How do you cover a greasy patch of protein when it is ringed with acidic side chains? That is the problem posed by this site on ClpS, a bacterial adapter for the ATP-dependent Clp protease. A binder has to fit against methionines, valines and aromatic rings while leaving nearby carboxylates with water or a polar partner.

The target sequence is: MSPQHDFDPDTETLTADPELGEPRQYEVVLLNDDYTTMDFVVDVLMRYFNKNFAEAEDIMYQVHEQGSGVCGIYPFDIAESKVNQVIEHARANNYPLLCVLRPH

The starting binder is a nanobody: EVQLLESGGGEVQPGGSLRLSCAASGFTISDNWMSWYRQAPGKQREWVSTILVTGRISYAESVKGRFTISRDNAKNTLYLQMSSLRAEDTAVYYCAKSSAGGGLKSILGKSWGQGTLVTVKP

Modelled complex:
Amino acid sequence: MSPQHDFDPDTETLTADPELGEPRQYEVVLLNDDYTTMDFVVDVLMRYFNKNFAEAEDIMYQVHEQGSGVCGIYPFDIAESKVNQVIEHARANNYPLLCVLRPH
Amino acid sequence: EVQLLESGGGEVQPGGSLRLSCAASGFTISDNWMSWYRQAPGKQREWVSTILVTGRISYAESVKGRFTISRDNAKNTLYLQMSSLRAEDTAVYYCAKSSAGGGLKSILGKSWGQGTLVTVKP
């Protein structure tokens, strides 16, 4: 039978994602605050995270009860883009809504 | 006192249509999220559709294209026009009100009507 052709190059995975072709996933998270309205939060979730009303409402209650809620899980570039869109939209409407990303 | 009174339910053949109404009193429907939910026998209550204060509308996937939510602010009445009805649409249908204007830390509960029965005969 064919010998092992596994010439595992000394390509170290120490400096990069060890799983080739599998991007690391990030959670996009909304944080509770005293000023942002429930209506605005539902609008954000429907507009930027493709949630229907029931899904958006569930996440809103999670933010209320737990202080934060996960809006979606995406590769880094998409997650960062979502965070930026949410913050820009919130500030344009004079809300202090916080949106962050974190490793899933 | 907040009151929601559903009407318009009944028996209908598959493919048929019904229009449900929810007469509201004690609050202004245009200042609130107004929703329809339904509960089939032995199942949990499920969301059907919502109209937001802004007028934005959302539907459950199972009813898109068949049901239309609307409101008449002058009559303070919410509607659900149902068409192309199927056996799985058989349920008690509930009107619900949720506050939209409170801050994120000030979540208010829902107010519910008593429900109106829709039966789609097989």

All structures and binding outcomes here come from computation rather than experiment. Numbering runs sequentially along each chain, not by an antibody scheme.

Initially, the binder's W33 in CDR1, W47 in the framework, and T50, L52 and S58 in CDR2 surround target F53. CDR3 makes backbone hydrogen bonds to target T36, M38 and D39. Each mutant is built on the running best, which begins as this design.

The first mutant is T50L/S58M. Both original residues rest against target F53, and S58 also hydrogen-bonds to its backbone. The modelled interface deteriorates sharply, and no reliable pose emerges. Longer side chains may crowd F53, and methionine cannot replace serine's hydroxyl.

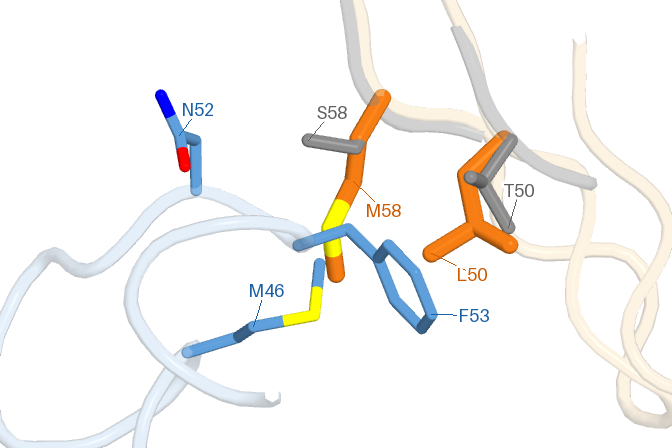
T50L/S58M overlaid on the earlier pose near target M46, N52 and F53, with old side chains gray, new ones orange and target residues blue. Only one of the repeated predictions is pictured each time, with dashes for its possible hydrogen bonds; the text goes by what most predictions agree on, which may be fewer bonds.

In L52Y/I107T/K110R, the outgoing leucine touches target M46 and F53, the isoleucine covers M38, M60, Y61 and H64, and the lysine pairs with E57. This mutant scores far below the running best. Its placement is too uncertain for contacts to explain why.

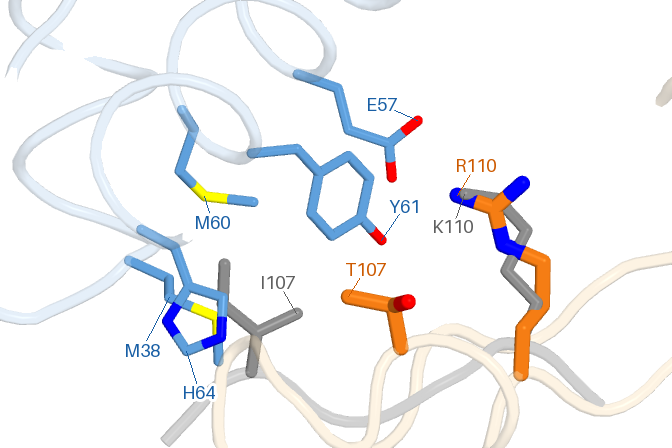
I107T/K110R overlaid on the earlier pose beside target M38, E57, M60, Y61 and H64.

A100N/L104Q/I107T stays within CDR3. A100 bonds backbone to backbone with target D39, L104 nestles against N32, V41 and V63, and I107 covers the M60 patch. The combination is predicted to be tolerated, without displacing the running best. Yet N100 and Q104 only graze the target, T107 has no stable partner, and binder G102 loses its backbone bond. The contacts do not explain the even result.

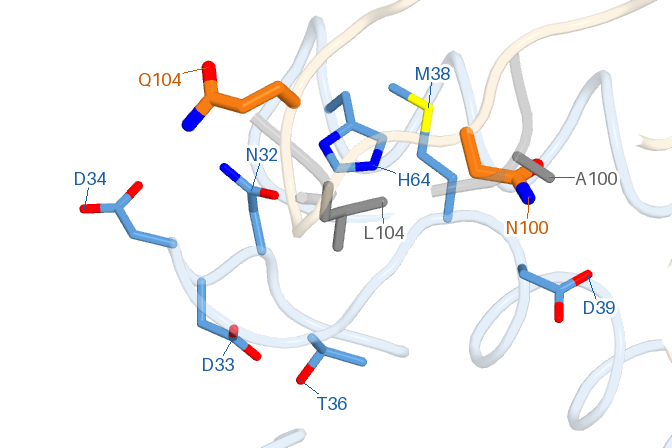
A100N/L104Q near target N32, D34, T36, M38, D39 and H64.

Next comes R56E/S58G/S106A. R56 forms a salt bridge with target D43 while sitting near R47, S58 holds F53, and S106 skims M38 and H64. The set is computed to be strongly unfavorable, with no dependable pose. Glutamate may repel target D43, and glycine gives up the hydroxyl beside F53.

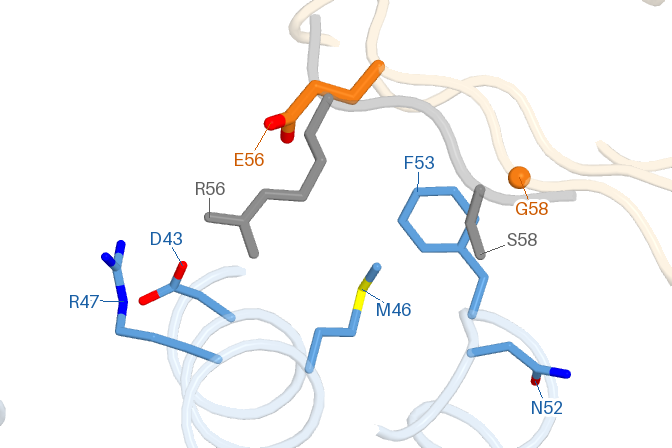
R56E/S58G with target D43, M46, R47 and F53.

G101S/I107P replaces a glycine that brushes target T37 and the isoleucine on the M60 patch. The modelled interface improves, making this the running best. Neither new residue makes much contact, but binder L104 now reaches target M60, binder L108 meets H64, and binder A100 settles against D39. Proline may help by shaping the loop for its neighbors, though its effect cannot be separated from serine's.

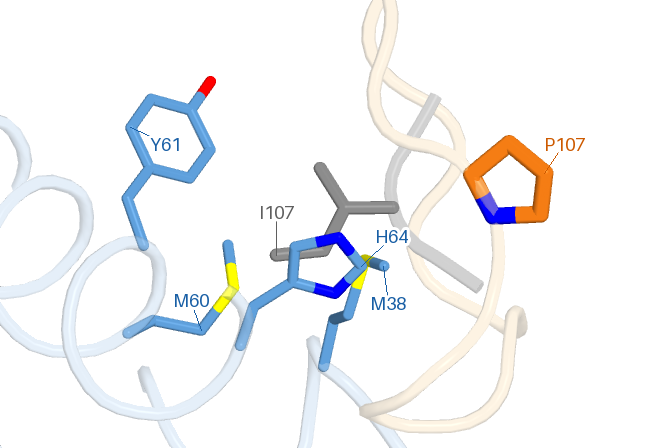
I107P beside target M38, M60, Y61 and H64.

In W33F/G103P, the tryptophan spans target M38, D39, V42, F53 and M60 and hydrogen-bonds to D39, while the glycine lies loosely along T36 to M38. The pair is predicted to be advantageous and is carried forward. F33 keeps only its packing against target D39, V42 and F53, and P103 makes glancing contacts. The gain might come from a stiffer CDR3, which would have less freedom to lose on binding.

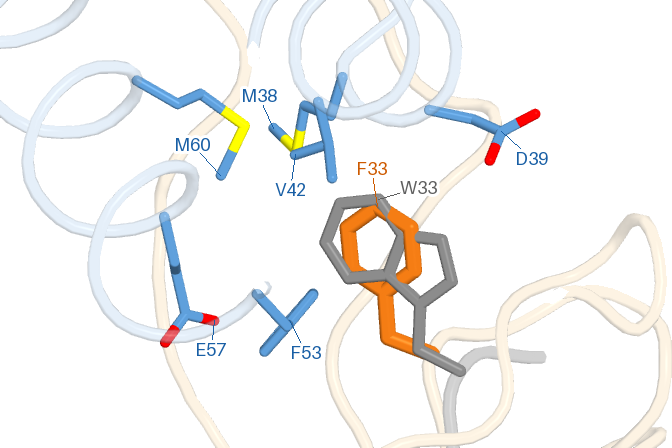
W33F among target M38, D39, V42, F53 and M60.

T50V/S58F/S106K alters two neighbors of target F53, plus a serine whose backbone now bonds to target H64. It scores far below the running best. V50 and F58 both touch target M46, while the hydrogen bonds from binder positions 58 and 106 disappear. Binder W47 and L52 also change partners, suggesting that this whole face shifts to accommodate the added bulk.

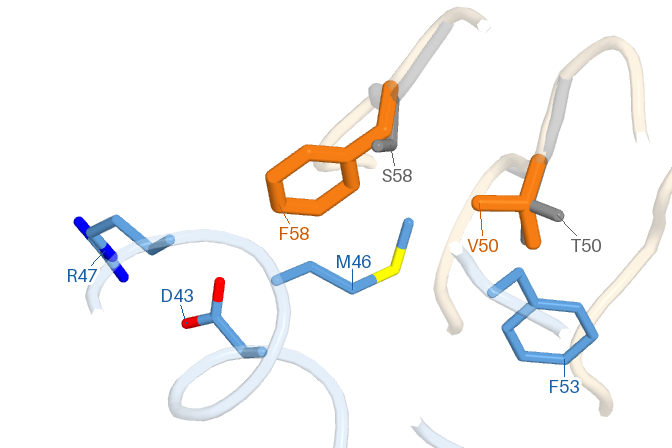
T50V/S58F near target D43, M46, R47 and F53, with the old binder overlaid on the new pose.

With G102S/S106R/P107T, the affected residues are G102 and S106, whose backbones bond to target M38 and H64 respectively, and the lightly engaged P107. The result is computed to be unfavorable. S102 keeps its bond and T107 gains one to target H64, but R106 loses its own, and binder L108 comes away from Y61 and H64. Removing proline may loosen the loop.

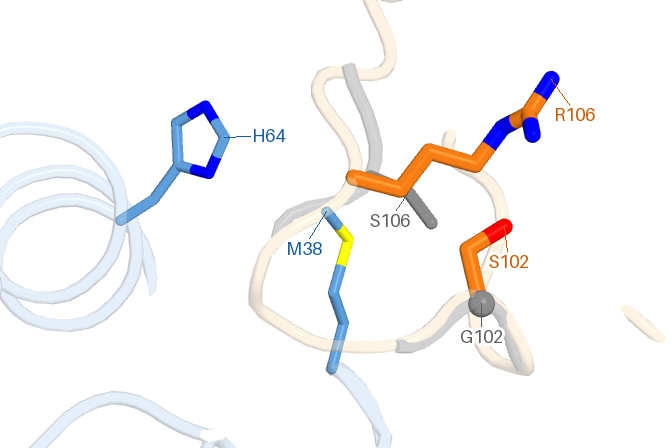
G102S/S106R beside target M38 and H64.

S35N/T50L changes a CDR1 serine that just reaches target F53 and the threonine pressed against it. The prediction is severely damaging, and the binder finds no convincing placement. Both replacements add volume where there is probably little room.

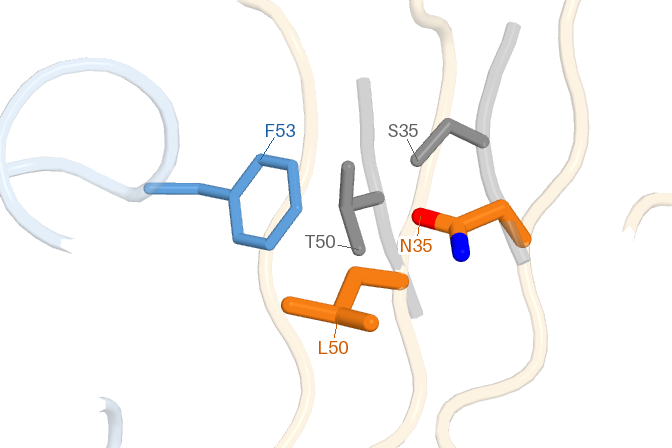
S35N/T50L next to target F53.

In L52V/P107L, the leucine lies against target M46 and F53, and the proline grazes M38 and H64. The mutant scores level with the running best, which stays. L107 covers target M38, M60, Y61 and H64, but V52 lets go of M46, and binder L104 loses N32 and V41. The gains and losses plausibly cancel.

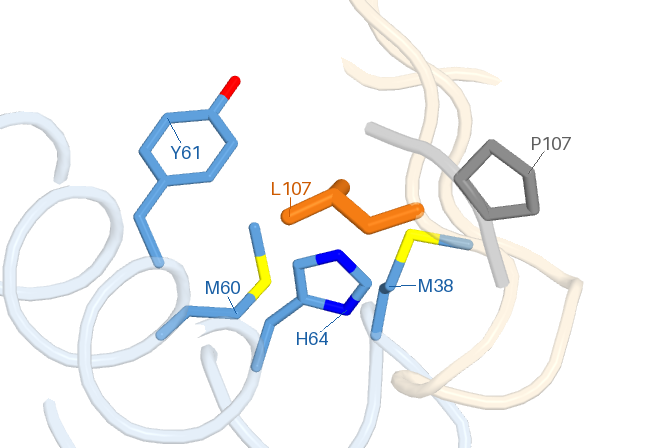
P107L with target M38, M60, Y61 and H64.

T50N/A100T replaces the threonine beside target F53 and the alanine whose backbone bonds to D39. The modelled interface deteriorates greatly, leaving no trustworthy pose. A polar amide may suit the F53 ring poorly, and branching at binder position 100 could strain the loop.

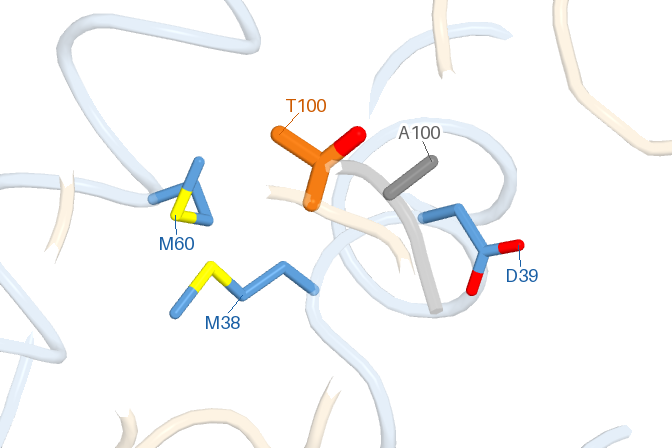
A100T near target M38, D39 and M60.

T50S/L104F/L108W trims that same threonine and enlarges two leucines: L104, among target N32, M38, V41, M60 and V63, and L108, against M38, Y61 and H64. It scores below the running best. S50 still touches target F53 and F104 reaches as far as L97, but W108 trades Y61 and H64 for E57 and M60. Binder positions 104 and 106 lose their backbone bonds to H64, so the larger rings may be displacing the loop.

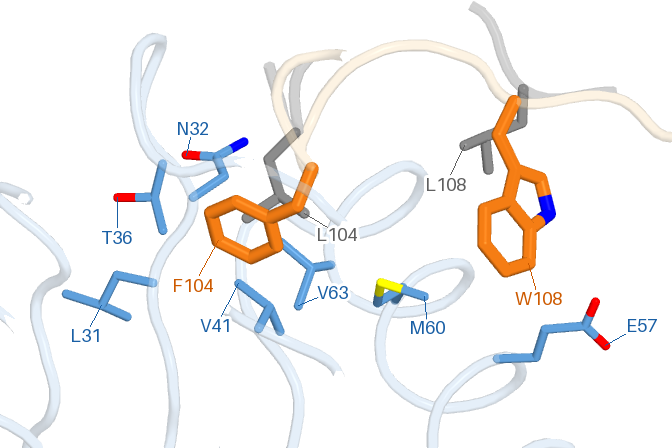
L104F/L108W among target N32, T36, V41, E57, M60 and V63.

T50I/A100T revisits the contacts with target F53 and the D39 backbone. This pair is computed to be highly unfavorable, and its pose is unresolved. Isoleucine keeps threonine's branching but is larger and lacks the hydroxyl. Either difference could matter, as could A100T.

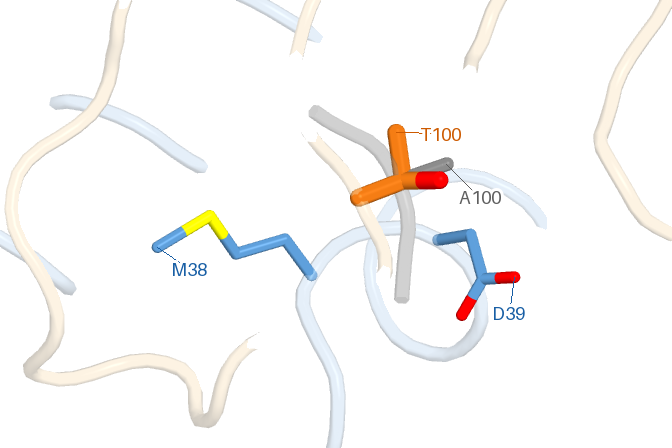
A100T beside target M38 and D39.

In S99F/P103N/S106R, S99 skims target M38, P103 lies lightly along the D34 to M38 stretch, and S106 bonds to H64. The combination is predicted to be very damaging. F99 gains packing against target M38, E57 and M60, and N103 engages D34 and Y35, but the backbone bonds from binder positions 100 and 106 vanish. New side-chain contacts apparently cannot make up for a disturbed main chain.

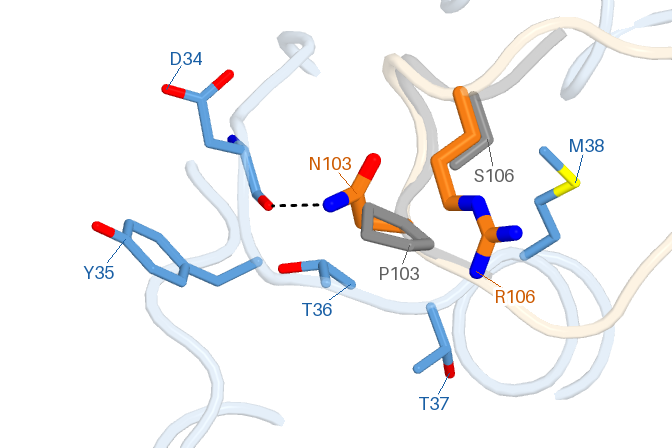
P103N/S106R with target D34, Y35, T36, T37 and M38.

L104M/K105T/L108F replaces the leucine by target V41 and V63, the lysine salt-bridged to D34, and the leucine on M38, Y61 and H64. The modelled interface improves, and this becomes the running best. M104 retains target N32, V41 and V63 along with its backbone bonds, T105 hydrogen-bonds to D34, and F108 adds M60. Binder P103 also settles onto target D34 and Y35. A flexible methionine and a broader ring may together fill the surface without dislodging the loop.

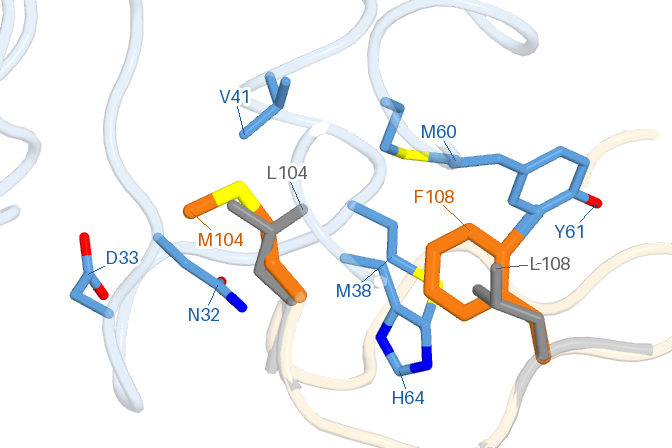
L104M/L108F among target N32, M38, V41, M60, Y61 and H64.

F33Y/S99I modifies the ring on target D39, V42 and F53 and the serine at the edge of M38. The mutant scores below the running best. Y33 keeps its packing and adds a hydrogen bond to the target D39 backbone, while I99 finds no lasting contact. The contacts offer no clear cause, though stripping water from a hydroxyl can cost more than a new bond repays.

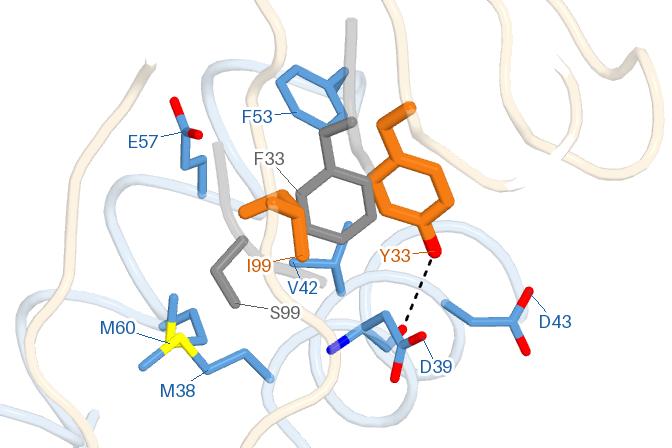
F33Y/S99I near target M38, D39, V42 and F53.

L52I/A100Q/T105Y changes the leucine on target M46 and F53, the alanine against D39, and the threonine bonded to D34. The modelled interface deteriorates steeply. I52 moves to target D43, Q100 leans on M38, and Y105 touches D34 without the hydrogen bond. Binder S106 also loses its bond to H64. Poorer nonpolar packing and lost polar anchors probably both contribute.

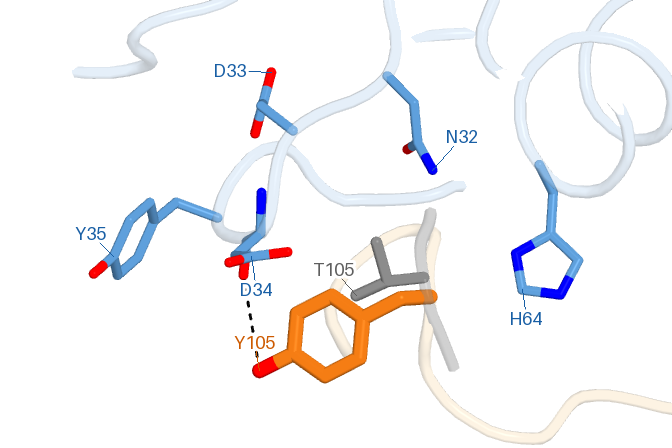
T105Y with target N32, D33, D34, Y35 and H64.

P103G/F108L restores two starting residues, removing the proline on target D34 and Y35 and the ring spanning M38, M60, Y61 and H64. The reversal is computed to be unfavorable. G103 makes only faint contact, and L108 falls short of target M60. This supports keeping proline and phenylalanine together, without showing which matters more.

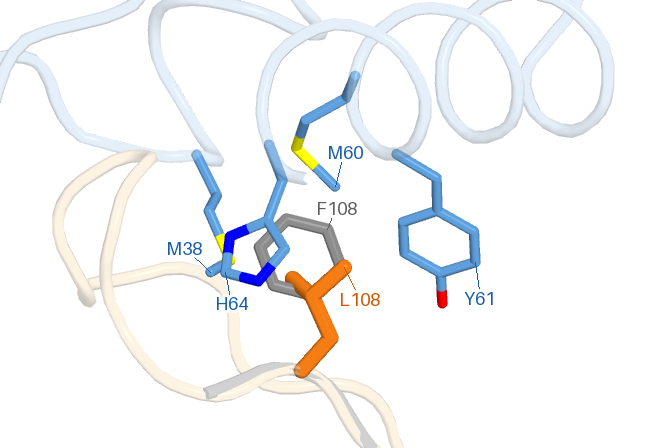
F108L beside target M38, M60, Y61 and H64.

S99D/T105R puts charges in place of the serine near target M38 and the threonine bonded to D34. It is predicted to be tolerated, with no real change, so the running best stands. D99 remains peripheral, while R105 forms a salt bridge with target D34 and touches N32 and D33. An ion pair competing with water may be worth little more than the hydrogen bond it replaces.

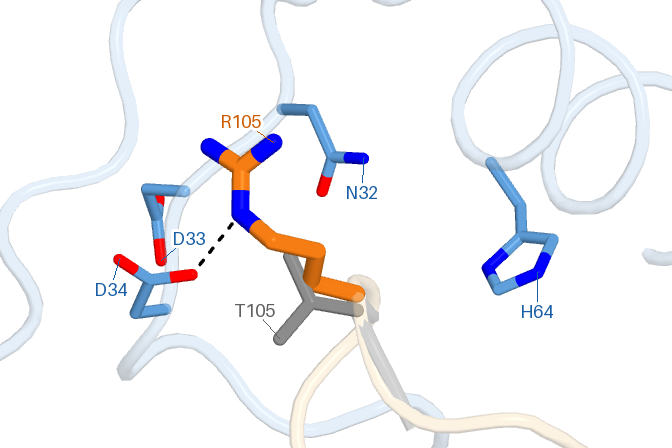
T105R near target N32, D33, D34 and H64.

The overall best design carries W33F/G101S/G103P/L104M/K105T/I107P/L108F. It scores far above the start, and its interface is predicted with confidence.

Its sequence is: EVQLLESGGGEVQPGGSLRLSCAASGFTISDNFMSWYRQAPGKQREWVSTILVTGRISYAESVKGRFTISRDNAKNTLYLQMSSLRAEDTAVYYCAKSSASGPMTSPFGKSWGQGTLVTVKP

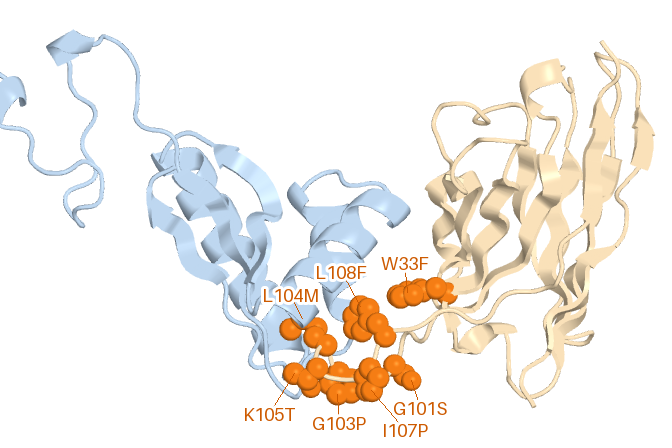
The final complex, with the target pale blue, the binder pale orange and side chains that differ from the start as orange spheres.

For this target, the predictions favor a close fit around F53, supplied by binder F33, W47, T50, L52 and S58. Small hydroxyl-bearing residues appear best at positions 50 and 58. Every mutant altering either scores lower, even with serine at 50, although each also carries other replacements.

In CDR3, the predictions favor preserving the backbone bonds from binder A100, G102, M104 and S106 to target D39, M38, T36 and H64, with prolines at 103 and 107 that may steady the loop. Position 104 suits a flexible nonpolar chain beside target V41 and V63, and position 108 suits a phenyl ring across M38, M60, Y61 and H64. On the acidic rim, target D34 accepts a small hydrogen-bond donor or a positive charge at binder position 105, and target E57 pairs with binder K110.

The models argue against crowding target F53, placing long basic side chains at binder position 106, and adding bulk that gains contacts at the expense of the loop's backbone hydrogen bonds.